The target was a protein from a Takahashivirus phage, possibly a single domain of it, and the binder was a 76-residue helical minibinder.

Target sequence: MNKRYNKNEQLANELRDFIIENEFTNVRIYFNNKAYDWCSSSKEPILINNIRPTEYFPTANNKTVSMSFEGNLYYPMNFGDNDNDFTTYNTIKSIFKRYGYYFEFGDAWNLTAYDL

Starting binder: SLLSEWREAGIELYEAMRADDIPEALRAADEAERLYEEIMAARDEFPPEQREFIGEGVPRARRWMRQDRRELEARQ

The two are predicted to dock like this:
Amino acid sequence: MNKRYNKNEQLANELRDFIIENEFTNVRIYFNNKAYDWCSSSKEPILINNIRPTEYFPTANNKTVSMSFEGNLYYPMNFGDNDNDFTTYNTIKSIFKRYGYYFEFGDAWNLTAYDL
Amino acid sequence: SLLSEWREAGIELYEAMRADDIPEALRAADEAERLYEEIMAARDEFPPEQREFIGEGVPRARRWMRQDRRELEARQ
Repeated sequence: MNKRYNKNEQLANELRDFIIENEFTNVRIYFNNKAYDWCSSSKEPILINNIRPTEYFPTANNKTVSMSFEGNLYYPMNFGDNDNDFTTYNTIKSIFKRYGYYFEFGDAWNLTAYDL
Repeated sequence: SLLSEWREAGIELYEAMRADDIPEALRAADEAERLYEEIMAARDEFPPEQREFIGEGVPRARRWMRQDRRELEARQ
């Protein structure tokens, strides 16, 4: 496995842990032709194999990490947290940055990573 | 505060669109546009820790809300 594959795995796992800790729902994290998917009431996601973000939104790519967030993560990603607090957005941005990525939104409900 | 009103307008738009409440969605979109203009006009008065989001996140969300507004108008 190459360095990008391992980097994407680690990034996806850190994002997953953040999503679990903060009880966000209706999220997907696409990485390495797989996805973590919160499609149940359980705190943990399921892992979907053989899935690519380019099949779900046009601004994705299959080489980095993409996310979709149509649940309660939608609000802090677009409008901030309560009390003019931007901690959720800035934490996710910081997580991507530690793995050498920035992201761009493809729409209000998805984003895709690009190399810094 | 302007940012709190902005957040509320954005939430109201998203929820109205999911409920297929076109009049409420249009009202929320118009409120968001008015607040956008006020926020950007007062940009230098915000604390530094808020300015990064005002320079990036607020304009980005405004683009999506304007797209939503155009789609709503096309349905009328």

The site combined helical aromatic residues (Tyr74, Tyr75, Phe79, Phe86, Tyr89), a polar loop from Gly80 to Asn84, and a stretch from Phe105 to Ala108. The binder faced it with its first and third helices. Below, residues numbered 70 or higher are the target's, and the rest are the binder's. All structures and changes in binding were computed, and none was observed experimentally.

## Variant 1: Arg7

Were the binder to take serine in place of Arg7, the predicted result would be a large loss of binding. From the first helix, the arginine had packed against the target's Phe79, Asp81 and Asn82 and hydrogen-bonded to Asn82 and the Gly80 backbone. Serine was probably too short to do the same, though the complex could not be modelled reliably.

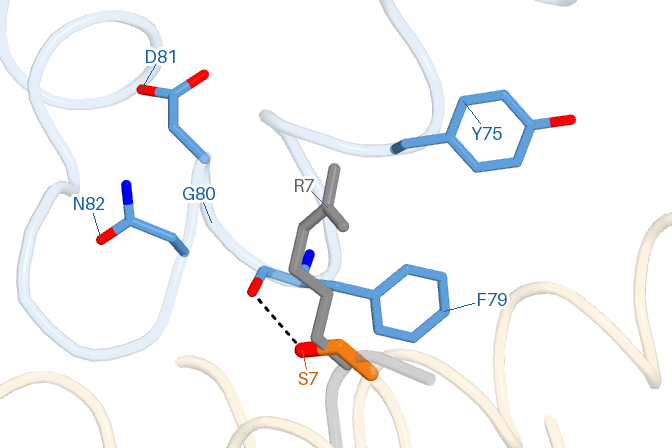
Serine in place of Arg7 near Phe79, Gly80 and Asn82, with the old side chain gray, the new one orange and target residues blue. Dashes in these pictures mark polar contacts in a single prediction; the text follows the consensus of the predictions, so the two can differ.

## Variant 2: Trp64 and Met65

According to the prediction, aspartate in place of Trp64 with glutamine in place of Met65 left binding about the same. On the third helix, tryptophan had covered Phe105 through Ala108 and methionine had rested on Phe79; their replacements only grazed Ala108 and Phe79. The binder's Trp6 and Ile11 gained packing on Phe79, perhaps in compensation. The starting design remained the current lead.

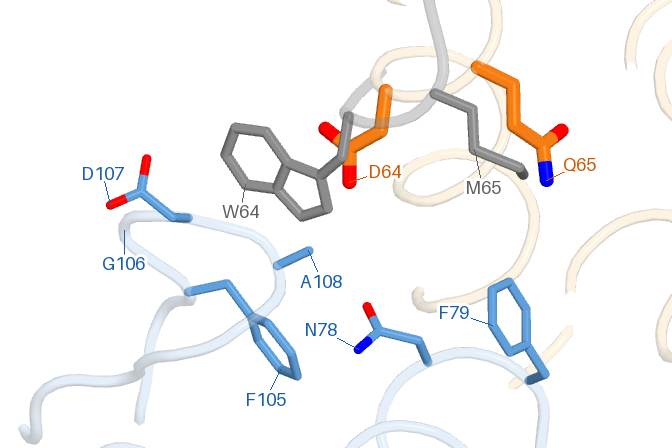
Aspartate in place of Trp64 and glutamine in place of Met65, near Phe79 and Phe105 through Ala108.

## Variant 3: Arg7

A variant with leucine in place of Arg7 was built from the current lead and was predicted to be the weaker binder. Leucine still packed on Phe79 and Asn82 but could form neither of arginine's hydrogen bonds. Nonpolar bulk apparently supplied only part of what this polar loop favored.

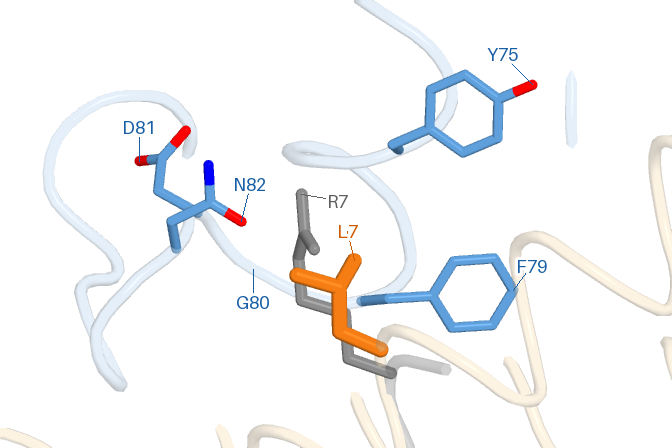
Leucine in place of Arg7, near Phe79, Gly80 and Asn82.

## Variant 4: Phe53 and Arg60

Modelling leucine in place of Phe53 with lysine in place of Arg60 suggested much poorer binding. Phe53 had nestled among Phe79, Phe86 and Tyr89, while Arg60 had lain against Tyr89 and Phe105 and hydrogen-bonded to Tyr89. Both mutations removed flat groups suited to aromatic neighbors, but no trustworthy pose emerged and their effects could not be separated.

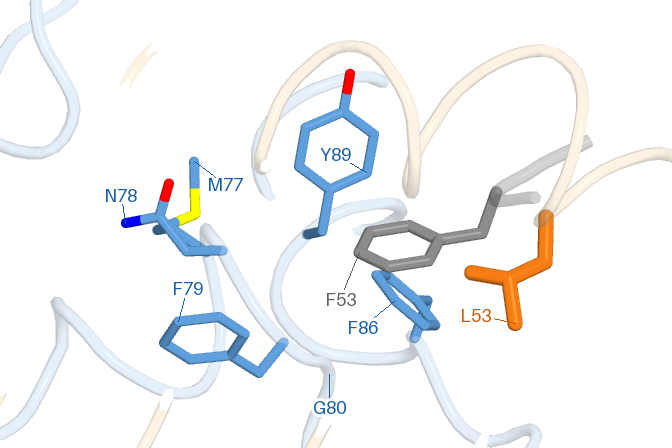
Leucine in place of Phe53, near Phe79, Phe86 and Tyr89.

## Variant 5: Arg7 and Met65

With serine in place of Arg7 and alanine in place of Met65, predicted affinity fell steeply. Two side chains that had touched Phe79 were shortened, and the binder's placement became uncertain. Serine alone had done similar damage, so the alanine's effect stayed unknown.

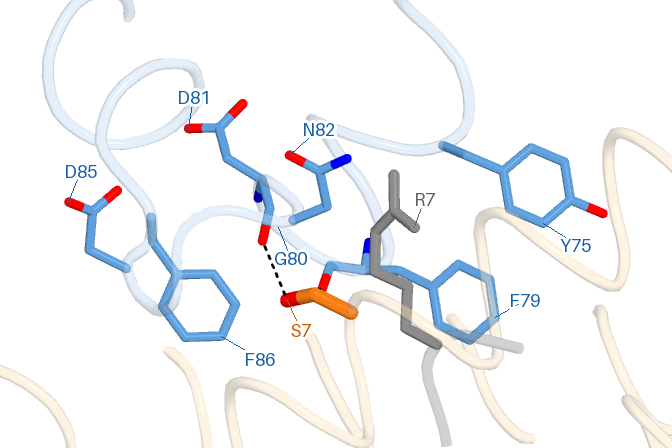
Serine in place of Arg7, beside the target's Phe79 through Asn82.

## Variant 6: Gln67

Were the binder to take arginine in place of Gln67, the predicted result would be improved binding. Glutamine, on the third helix, had made no lasting contact, whereas the longer, positively charged arginine formed a salt bridge with the target's Asp107. It apparently added an interaction without sacrificing one, and this variant became the current lead.

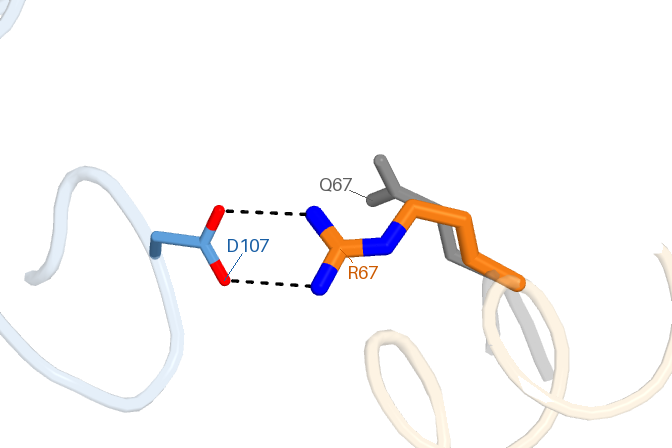
Arginine in place of Gln67, near Asp107.

## Variant 7: Leu3 and Arg7

According to the prediction, tyrosine in place of Leu3 with leucine in place of Arg7 made the binder far worse at holding the target. Leu3 had packed on Asn84, and Arg7 had bonded to the same loop. The loss exceeded that from Leu7 alone in the earlier lead, hinting that the bulky tyrosine added harm, but no dependable structure showed how.

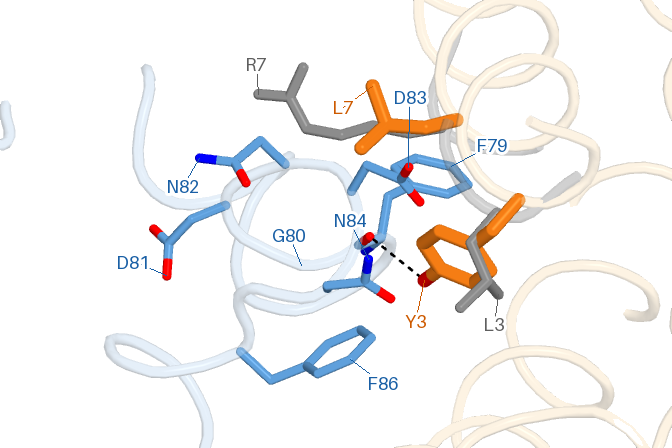
Tyrosine in place of Leu3 and leucine in place of Arg7, along Phe79 through Asn84.

## Variant 8: Glu15 and Arg60

The variant with leucine in place of both Glu15 and Arg60 was computed to be much the weaker binder. The original side chains had hydrogen-bonded to the target's Tyr75 and Tyr89, respectively, which leucine could not do. With no reliable pose, neither mutation could be singled out.

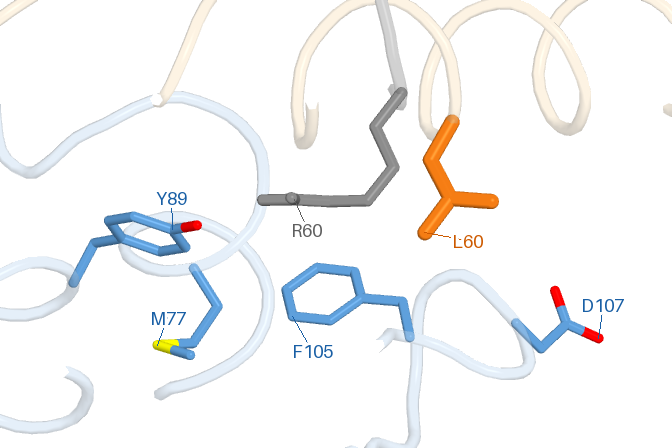
Leucine in place of Arg60, near Tyr89 and Phe105.

## Variant 9: Tyr14 and Arg60

Modelling leucine in place of Tyr14 with isoleucine in place of Arg60 suggested far poorer binding. Tyr14 had packed against Tyr74 and Tyr75 and hydrogen-bonded to the Glu70 backbone. Losing its ring, losing Arg60's bond to Tyr89, or both could have been responsible; the new contacts could not be determined.

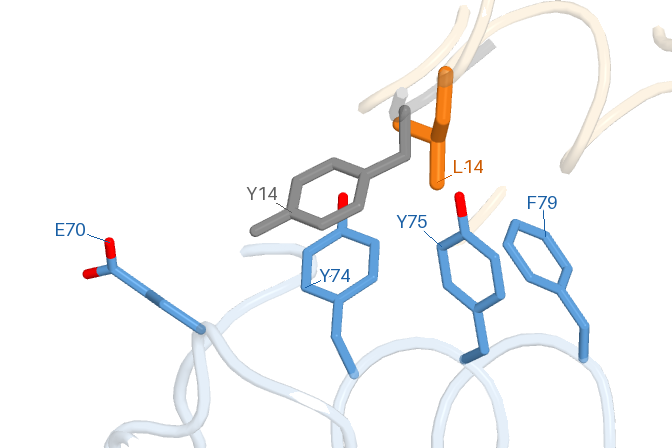
Leucine in place of Tyr14, near Glu70, Tyr74 and Tyr75.

## Variant 10: Trp64

With arginine in place of Trp64, predicted affinity dropped. Arginine formed a salt bridge with Asp107 and kept contact with Ala108, but gave up tryptophan's packing on Gly106 and Asp107. The binder's Tyr14 also lost its hydrogen bond. Because Arg67 already paired with Asp107 in the lead, a second positive charge may have offered little.

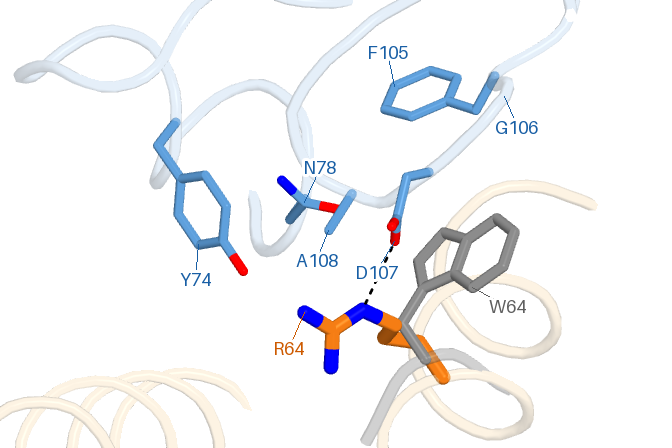
Arginine in place of Trp64, near Gly106, Asp107 and Ala108.

## Variant 11: Gly57 and Trp64

Were the binder to take threonine in place of Gly57 and phenylalanine in place of Trp64, the predicted result would be stronger binding. Threonine packed against Asn78, which glycine had only brushed from the third helix. Phenylalanine retained the contacts from Gly106 to Ala108 and reached Phe105 as well. Either or both may have improved the fit, and the pair entered the current lead.

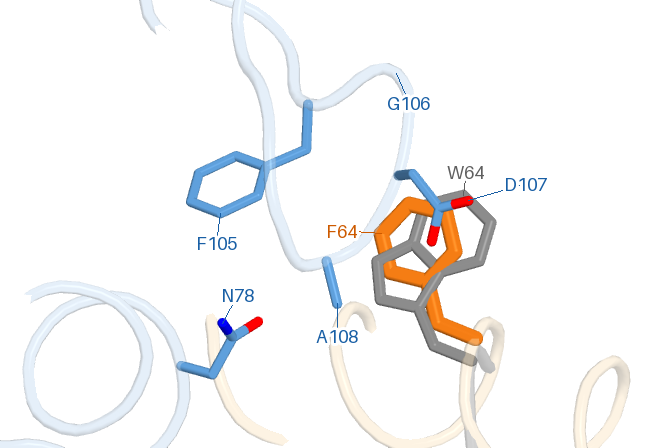
Phenylalanine in place of Trp64, near Phe105 through Ala108.

## Variant 12: Arg7

According to the prediction, serine in place of Arg7 made this newer lead worse at holding the target. Serine still touched Phe79, but the hydrogen bond to the Gly80 backbone vanished, as did packing by the binder's Trp6 and Phe53 on Phe79 and Gly80, respectively. The loss was milder than in the starting design, yet again pointed to the value of arginine's polar reach.

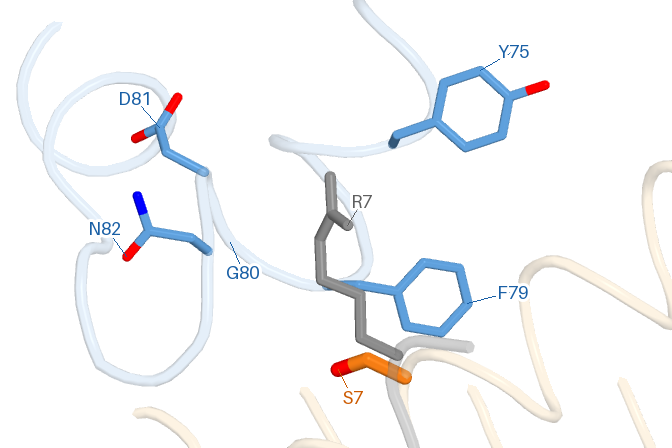
Serine in place of Arg7, near Phe79 and Gly80.

## Variant 13: Arg60 and Met65

The variant with methionine in place of Arg60 and valine in place of Met65 was predicted to be by far the weaker binder. Met60 preserved the packing on Phe105 but not the hydrogen bond to Tyr89, and the shorter valine fell away from Phe79. The binder's Thr57 also left Asn78. The penalty may have reflected several of these losses together.

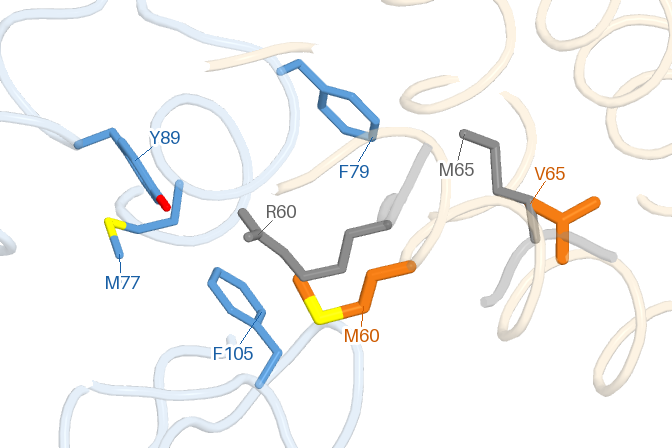
Methionine in place of Arg60 and valine in place of Met65, near Phe79, Tyr89 and Phe105.

## Variant 14: Phe53 and Arg60

Modelling leucine in place of both Phe53 and Arg60 suggested much poorer binding, with no credible pose. The mutations removed a ring that had packed on Phe79, Gly80 and Phe86, along with a hydrogen-bond donor to Tyr89. Every variant lacking Arg60 had fared badly, although each carried a second mutation.

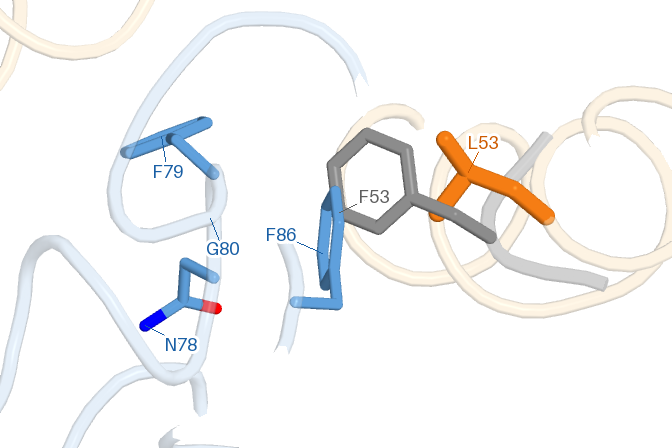
Leucine in place of Phe53, near Phe79, Gly80 and Phe86.

## Variant 15: Ala61

With glutamine in place of Ala61, predicted affinity fell sharply. Alanine, on the third helix, had scarcely met Asn78 and Phe79, whereas glutamine bonded to the Asn78 backbone and packed on Phe79. However, the binder's Trp6, Arg7 and Gln50 lost contacts with Phe79, Gly80 and Phe86, respectively. The larger side chain may have pushed the surrounding interface out of position.

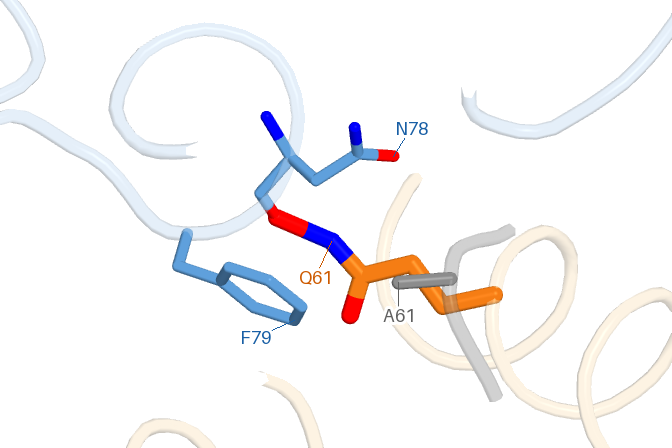
Glutamine in place of Ala61, near Asn78 and Phe79.

## Variant 16: Ser1 and Tyr14

Were the binder to take aspartate in place of Ser1 and histidine in place of Tyr14, the predicted result would be better binding. At the amino terminus, aspartate hydrogen-bonded to Asn84, where serine no longer had a stable contact. Histidine kept a ring against Tyr74 and Tyr75 without bonding to Glu70, suggesting that bond was dispensable. Their separate contributions were unknown, and both joined the current lead.

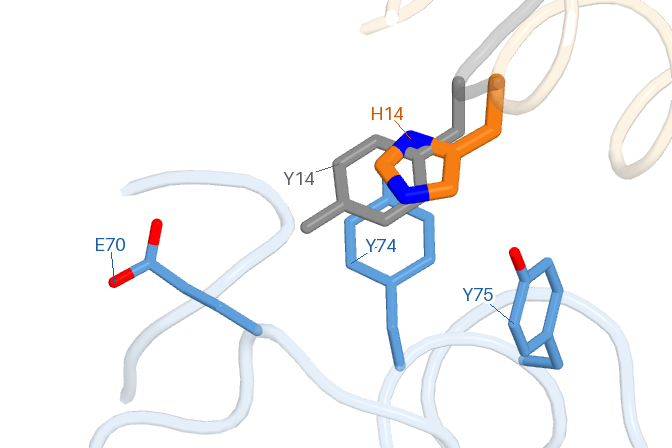
Histidine in place of Tyr14, near Glu70, Tyr74 and Tyr75.

## Variant 17: Trp6 and Met65

According to the prediction, leucine in place of Trp6 with arginine in place of Met65 made the binder much worse at holding the target. Both original residues had packed on Phe79, one from each helix, and neither replacement did. Stripping nonpolar cover from that ring was a plausible cause.

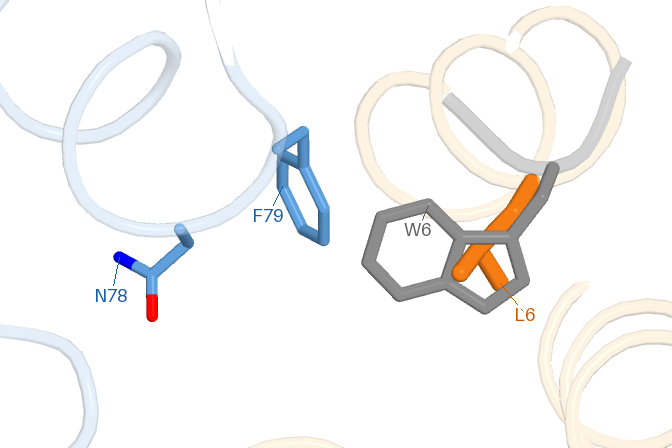
Leucine in place of Trp6, near Asn78 and Phe79.

## Variant 18: Ala61

The variant with asparagine in place of Ala61 was computed to be weaker than the current lead. Unlike alanine, asparagine packed on Asn78 and hydrogen-bonded to its backbone and side chain, but the binder's Arg60 lost its bond to Tyr89. As with glutamine, local gains seemed to cost more valuable contacts elsewhere.

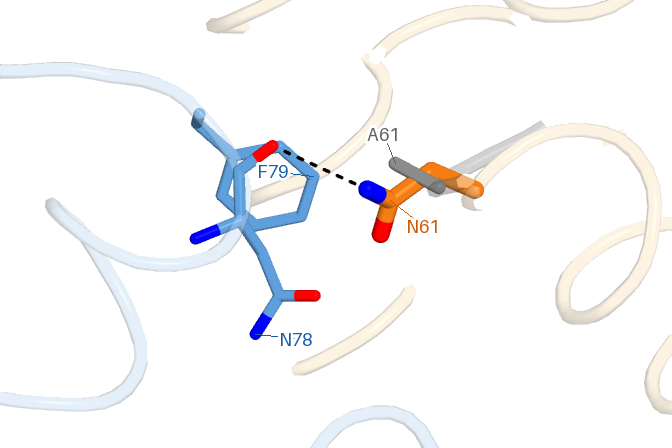
Asparagine in place of Ala61, near Asn78 and Phe79.

## Variant 19: Trp6 and Ile11

Modelling serine in place of Trp6 with methionine in place of Ile11 suggested far poorer binding. Methionine matched isoleucine's contacts with Tyr75 and Phe79, but serine lost tryptophan's hold on Phe79, and the binder's Thr57 separated from Asn78. The missing tryptophan was the likelier cause, though it was never changed alone.

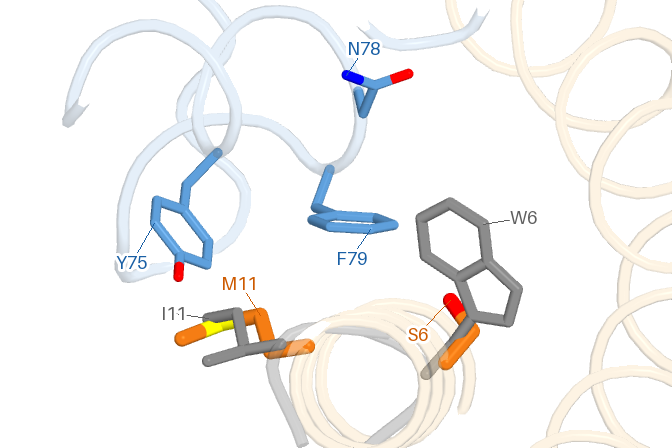
Serine in place of Trp6 and methionine in place of Ile11, near Tyr75, Asn78 and Phe79.

## What the target favored

The best design was variant 16, which carried Asp1, His14, Thr57, Phe64 and Arg67. It had a confidently modelled interface and was predicted to bind far better than the starting design.

Final binder: DLLSEWREAGIELHEAMRADDIPEALRAADEAERLYEEIMAARDEFPPEQREFIGETVPRARRFMRRDRRELEARQ

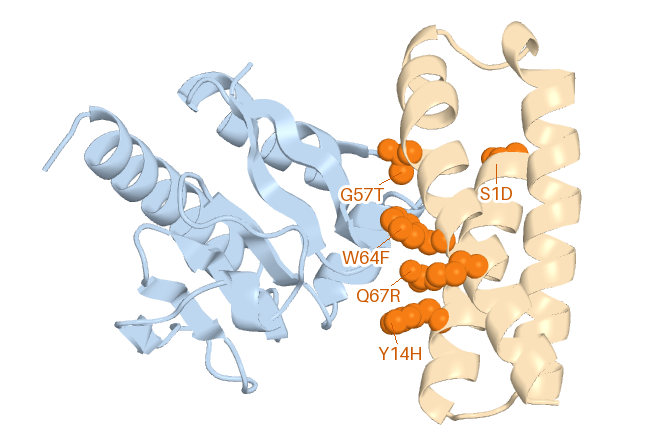
The final complex, with the target pale blue, the binder pale orange and side chains that differ from the start as orange spheres.

The predictions favored nonpolar packing around the target's Phe79, supplied by the binder's Trp6, Ile11, Phe53 and Met65. They also favored arginine at binder position 7 to bond with the Gly80 backbone, at 67 to pair with Asp107, and probably at 60 to bond with Tyr89. Paired mutations supported compact rings at 14 and 64, threonine at 57 against Asn78, and aspartate at 1 beside Asn84. The salt bridges from Glu52 and Glu56 to the target's Lys93 were present in both the starting and final designs but went untested.

The predictions argued against shortening Arg7 or making it nonpolar, placing arginine at 64 alongside Arg67, and enlarging Ala61 to an amide. Less directly, they discouraged replacing Trp6, Phe53 or Arg60. New hydrogen bonds were not favored when they came at the expense of established contacts.